Our target is a DUF4157 domain-containing protein from a Candidatus Saccharibacteria bacterium, or possibly just one domain of it.

The target sequence: MSILKILLNLPWSLMAITCAVLSAPHTIMVKNNALIVRVHGFWWYPVKGVRAMTLGNVVLLGKNIKKADLEHEMIHIGQTMREPLIHPLLSLYQTLKYGYKNNKYEQEAYMKAKNRYDA

We began from a three-helix minibinder of 73 residues: GLFQFMMRAFLLAPLLAKMDQEGDDVDFSIDTYEMMLMSLEQMKQIVKGIDPEAYKGVKKREKKVKKKLKKKQ

Computed backbone of the complex, before any changes:
Amino acid sequence: MSILKILLNLPWSLMAITCAVLSAPHTIMVKNNALIVRVHGFWWYPVKGVRAMTLGNVVLLGKNIKKADLEHEMIHIGQTMREPLIHPLLSLYQTLKYGYKNNKYEQEAYMKAKNRYDA
Amino acid sequence: GLFQFMMRAFLLAPLLAKMDQEGDDVDFSIDTYEMMLMSLEQMKQIVKGIDPEAYKGVKKREKKVKKKLKKKQ
Repeated sequence: MSILKILLNLPWSLMAITCAVLSAPHTIMVKNNALIVRVHGFWWYPVKGVRAMTLGNVVLLGKNIKKADLEHEMIHIGQTMREPLIHPLLSLYQTLKYGYKNNKYEQEAYMKAKNRYDA
Repeated sequence: GLFQFMMRAFLLAPLLAKMDQEGDDVDFSIDTYEMMLMSLEQMKQIVKGIDPEAYKGVKKREKKVKKKLKKKQ
């Protein structure tokens, strides 16, 4: 069950691991179906100011991470475990259709983690 | 292929998020805006005839990106 879902997410997780390698990783831990990698920065990434990202079963944490930021990303882990493989595309669809602020996956993460999208 | 589509989706999502949050304050490179248009065109074809509201959302963002790209050229 959970192992199958993790395997289904593997294409996304492998992309995220590649991103972690490019980001100068320094700390690795495993928690709640997630490989959590602390990195030095996201300089390769076209969006500036990114503090964290989740793809598949991998969470990347940059500098200046707050506790709520990690909790937010762990909500996305729960989402991709409920809808393995397809979740990143469903989230993109939500943003395209309703806008980022009204993306139901992002709303859930902000509500449960009690963080702000501008933080 | 499938990998290229997934990579485009992965890169497009946070760019759209930033654009939705910051509106006119967003300033990406010419290459980034061009990549966004390629990805948005692909998404547009996928949702065409399937979901009118998603199609409108893609077109709205395509128009915004084209406007931003024109200003930088």

The site on the target is largely hydrophobic. It takes in a helical patch around Trp12 and Met15, a loop around Tyr45 and Pro46, and a helix from Leu89 to Lys97, with Tyr100 just beyond. All the structures here were computed, as was every effect on binding, and nothing was measured.

For binding to the target, the first replacement, A54V, was predicted to be harmful. Ala54, in the binder's third helix, rested against the target's Tyr93 and Lys97. Valine kept both and reached Leu96, but the binder's Leu12 and Met43 lost their contacts with Leu92 and Leu96, respectively. The branched side chain may have propped the surfaces apart.

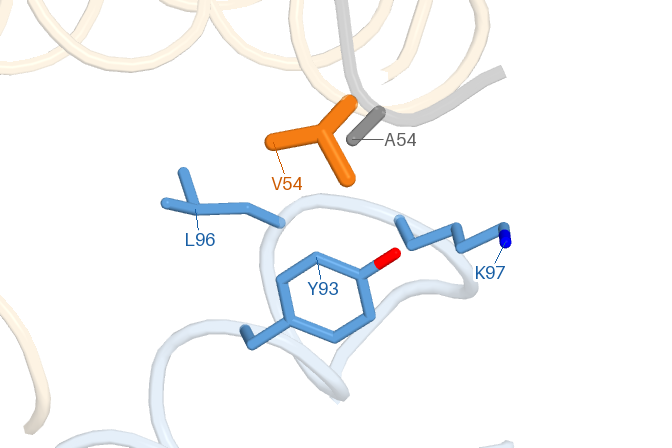
A54V beside the target's Tyr93, Leu96 and Lys97, with the old side chain in gray, the new in orange and target residues in blue. Each close-up shows one of several predicted models, with close polar atoms joined by dashes; the text goes by what most predictions agree on, which may be fewer bonds.

With M6E installed, the binder was expected to be an inferior one. Met6, in the first helix, lay across the target's Pro11, Trp12 and Met15, whereas glutamate held only Trp12. A charged group probably made a poor substitute on so greasy a patch.

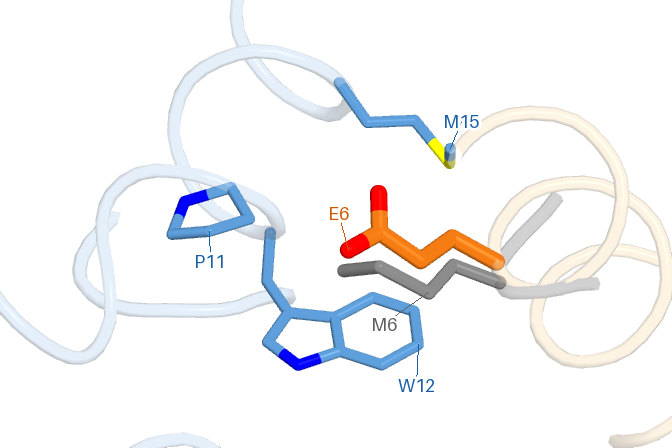
M6E with the target's Pro11, Trp12 and Met15.

The A13W variant lost a great deal of predicted affinity. Ala13, in the first helix, only grazed the target's Leu92. Tryptophan leaned on Leu92, Tyr100 and Glu106 and hydrogen-bonded to Ser91. Those gains don't explain the result, though fitting so large a ring may have strained the interface.

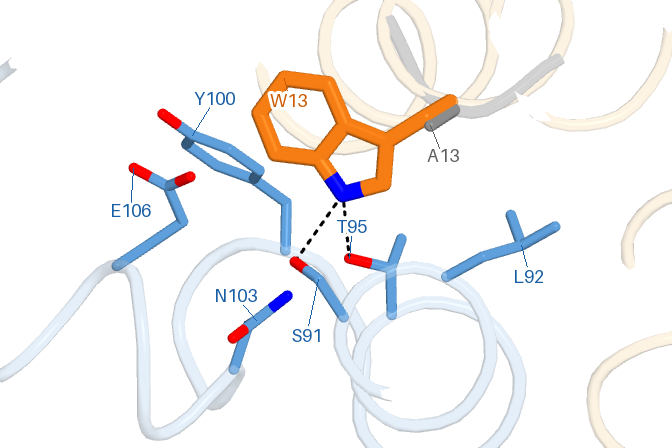
A13W among the target's Ser91, Leu92, Tyr100 and Glu106.

Modelling A9H suggested much poorer binding. Ala9, one helical turn earlier, just brushed the target's Leu89 and Leu92. Histidine pressed against both, reached Trp12 and Pro88, and hydrogen-bonded to the Pro88 backbone. Again, added contacts were no guide to the outcome. Perhaps a polar ring was costly to bury in this tight, nonpolar space.

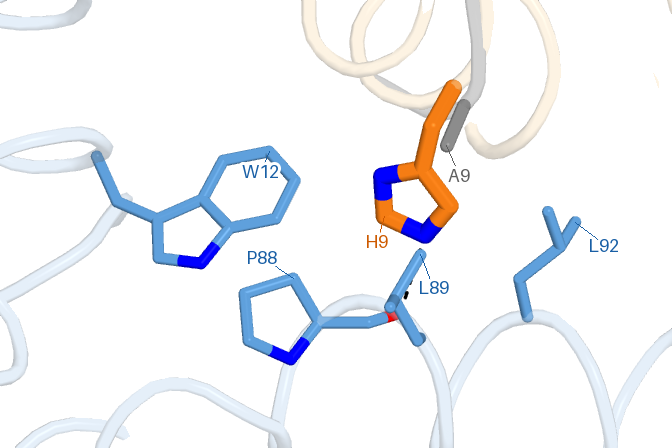
A9H with the target's Trp12, Pro88, Leu89 and Leu92.

The replacement D51E was computed to be detrimental to binding. Asp51, in the loop before the binder's third helix, made a hydrogen bond to the target's Tyr93 and a salt bridge with Lys97. Glutamate preserved both but no longer nestled against Lys97, and the binder's Leu12 came off Leu92. With the charge unchanged, the extra length seems the likely cause.

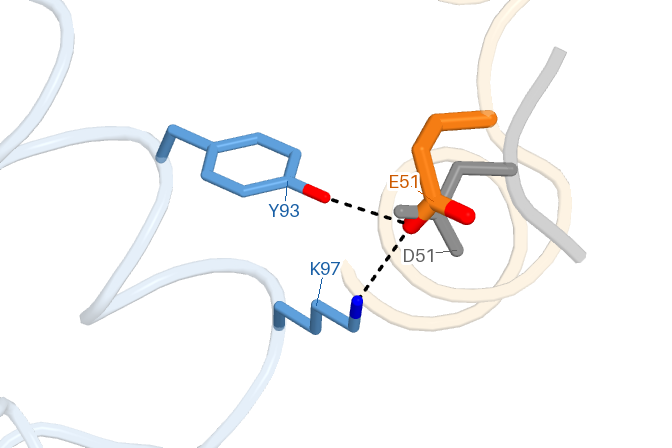
D51E beside the target's Tyr93 and Lys97.

With L15T in place, the models pointed to a superior binder. Leu15, in the first helix, touched Pro46 and Val47 of the target's loop, and threonine kept only Pro46. The binder's Lys18 also lost a hydrogen bond to the Lys48 backbone. But the binder's Phe10 now met Trp44, its Leu11 met Pro46, and its Phe28 took up the contact with Val47. The smaller side chain may have let its neighbours settle against the loop. This became the working design.

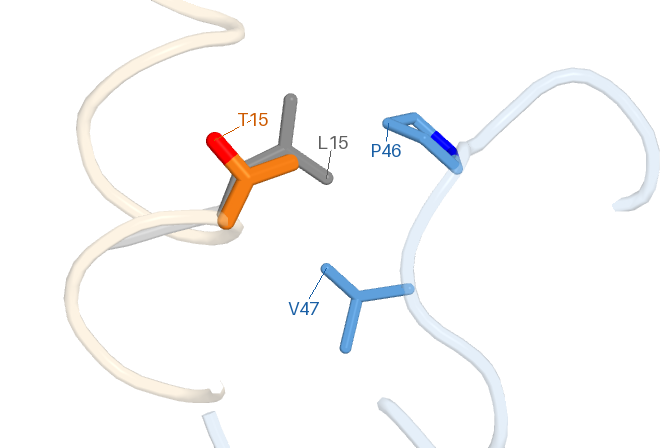
L15T against the target's Pro46 and Val47.

The M7F variant of that design gained predicted affinity. At this position in the first helix, methionine and phenylalanine both lay against the target's Met15, and the binder's Met6 actually gave up its own contact there. So the contacts alone don't explain the gain, although a broad, rigid ring can make a good partner for a methionine. The working design now carried both L15T and M7F.

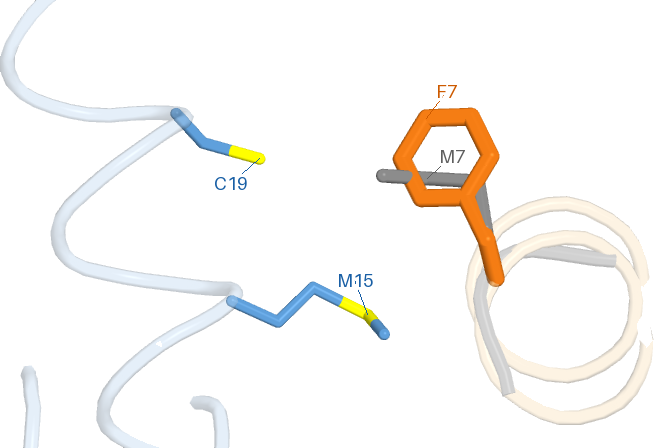
M7F near the target's Met15 and Cys19.

Evaluating L11Y gave far weaker predicted binding. In the working design, Leu11 of the first helix sat against the target's Tyr45 and Pro46. Tyrosine retained Pro46 but lost Tyr45, and a new contact between the binder's Leu16 and the target's Thr95 did not make up for it. Either the ring or its hydroxyl could have been responsible.

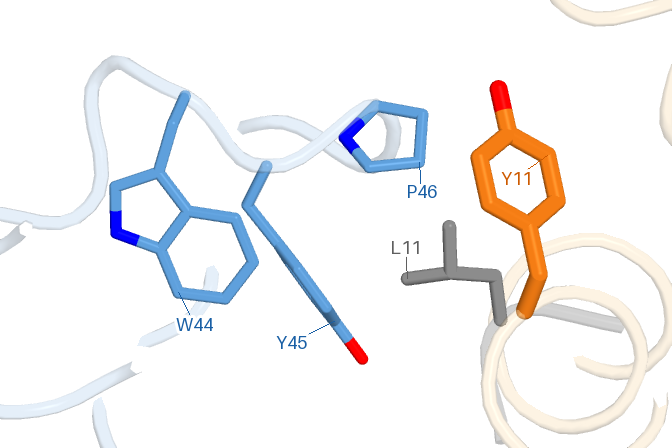
L11Y beside the target's Trp44, Tyr45 and Pro46.

For binding, L11F was predicted to be very harmful. Phenylalanine also kept Pro46 and lost Tyr45 on the target, while the binder's Phe10 left Trp44. Since this ring has no hydroxyl, the common problem was probably shape, with flat aromatic groups fitting the loop less well than leucine.

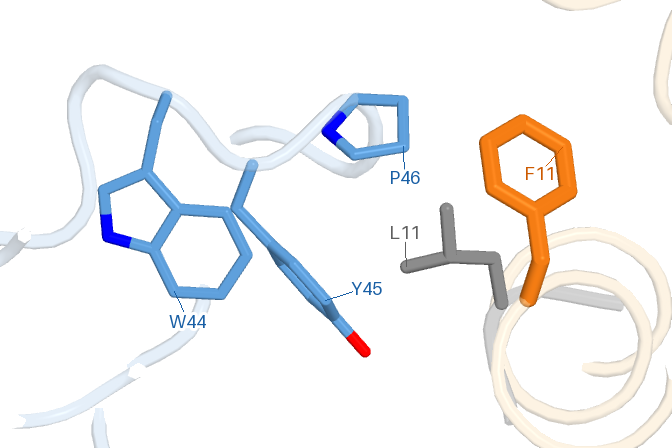
L11F beside the target's Trp44, Tyr45 and Pro46.

With A9P installed, the binder was expected to be markedly inferior. Proline sat more firmly on the target's Leu89 and Leu92 than alanine had, but the binder's Phe10 lost Trp44 and its Leu11 lost Tyr45. Proline lacks the amide hydrogen that a helix needs, so it may have distorted the first helix and displaced those neighbours.

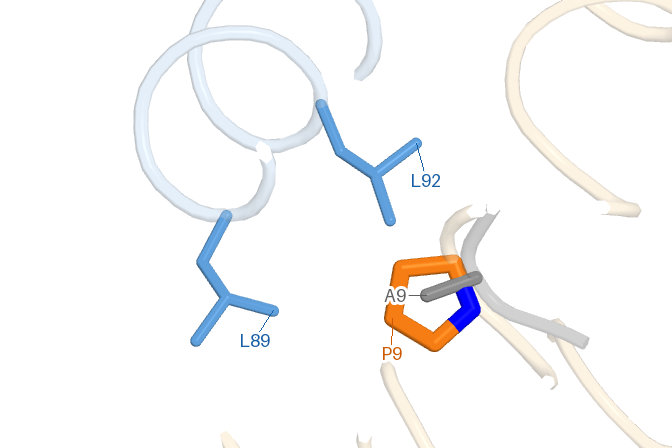
A9P against the target's Leu89 and Leu92.

The V58W variant lost affinity in the calculations. Val58, in the third helix, fitted against the target's Leu96, which the much larger tryptophan hardly reached. In the binder's second helix, Met43 lost Leu96 and Val47 lost the target's Tyr93. The ring presumably could not occupy valine's place and disturbed the packing around it.

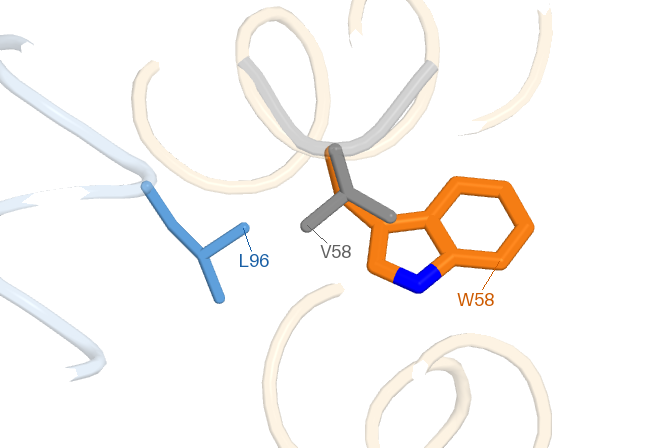
V58W next to the target's Leu96.

Modelling L16R suggested much poorer binding. Leu16, in the first helix, had rested on the target's Leu96. With arginine, the binder could not be placed on the target with any confidence, so we cannot describe new contacts. A long, charged side chain would plausibly be hard to accommodate in that hydrophobic junction.

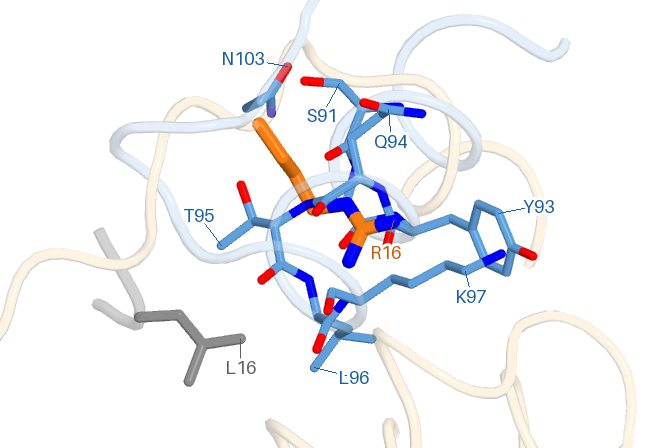
L16R laid onto the earlier design's pose, near the target's Leu92, Thr95 and Leu96.

The replacement F10Q came out as severely damaging to predicted binding. Phe10, in the first helix, spanned the target's Met15, Trp44 and Leu55. Glutamine kept Met15 and Leu55 but lost Trp44, and the binder's Phe7, Leu11 and Thr15 lost Met15, Tyr45 and Pro46, respectively. The ring appears to have anchored this whole stretch in a way that a flexible, polar side chain could not.

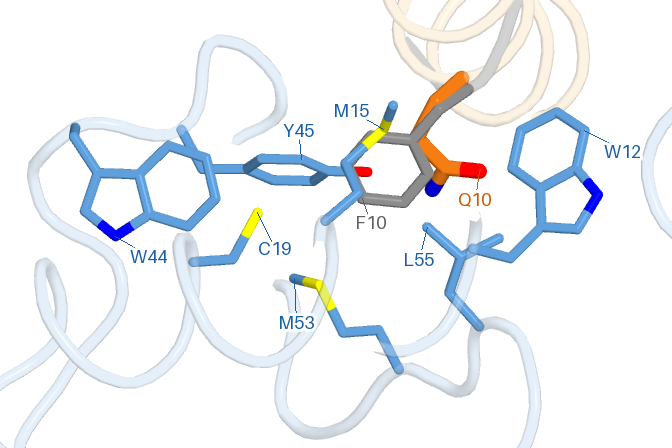
F10Q among the target's Met15, Trp44 and Leu55.

With A9D, the models gave us a far inferior binder. Aspartate pushed against the target's Leu89 and Leu92, while the binder's Phe5 lost Leu89 and its Thr15 lost Pro46. Burying a charge between leucines was probably costly. Still, histidine, proline and aspartate differ chemically and all fared badly, so their shared problem may simply have been that they outgrew alanine's space.

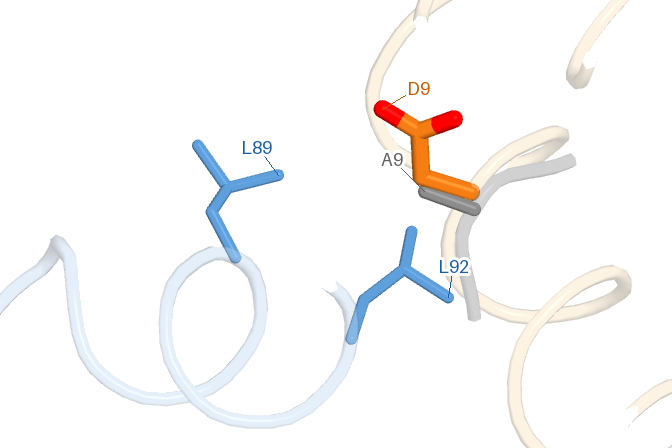
A9D against the target's Leu89 and Leu92.

The F3Y variant roughly kept its predicted affinity. Phe3, near the start of the first helix, lay on the target's Met15. Tyrosine did likewise and added a hydrogen bond to that residue's backbone, which may only have repaid the cost of taking the hydroxyl out of water. The working design kept its phenylalanine.

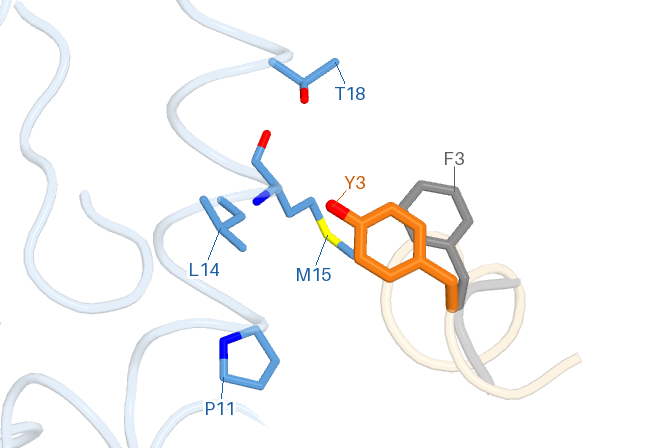
F3Y with the target's Pro11, Leu14, Met15 and Thr18.

When we evaluated F7L, binding was predicted to be much weaker. Where the binder's Phe7 had lain against the target's Met15, leucine made only glancing contact, and the binder's Phe10 and Leu11 lost Trp44 and Tyr45. Hydrophobicity alone was evidently not enough. Methionine and phenylalanine both reached Met15, so reach probably mattered, with the ring perhaps offering the better surface.

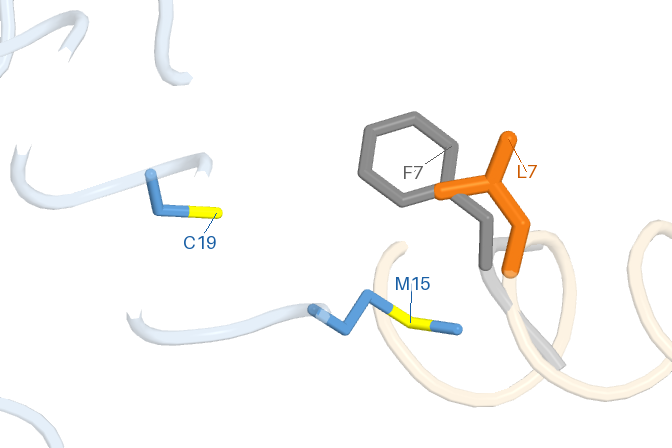
F7L near the target's Met15 and Cys19.

The best design overall, then, carried L15T and M7F. It was predicted to bind far better than the starting design, with a confidently modelled interface.

Its sequence: GLFQFMFRAFLLAPTLAKMDQEGDDVDFSIDTYEMMLMSLEQMKQIVKGIDPEAYKGVKKREKKVKKKLKKKQ

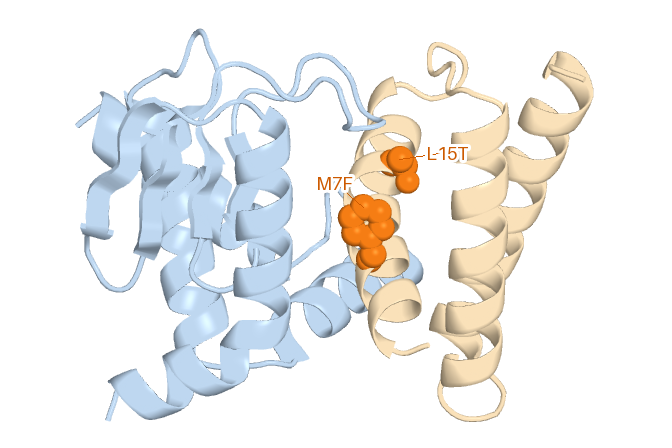
The final complex, with the target in pale blue, the binder in pale orange and the side chains changed from the start as orange spheres.

So what does this target want from a binder? The predictions favored a closely fitted hydrophobic face on the first helix. That meant phenylalanine at binder positions 7 and 10, methionine at 6, and either phenylalanine or tyrosine at 3, together covering the region around the target's Met15. Against the target's Tyr45 and Pro46, they preferred leucine to an aromatic ring at position 11, and the smaller threonine to leucine at 15.

Along the target's helix from Leu89 to Lys97, they favored alanine at binder positions 9, 13 and 54, with Leu16 and Val58 meeting the target's Leu96, and the short Asp51 pairing with its Tyr93 and Lys97. They argued against charged or polar groups on the hydrophobic contacts at 6, 10 and 16, against proline within the first helix, and against extra bulk where a small side chain already fitted. In these models, a replacement's own new contacts were a poor guide, and it paid to watch what happened to its neighbours.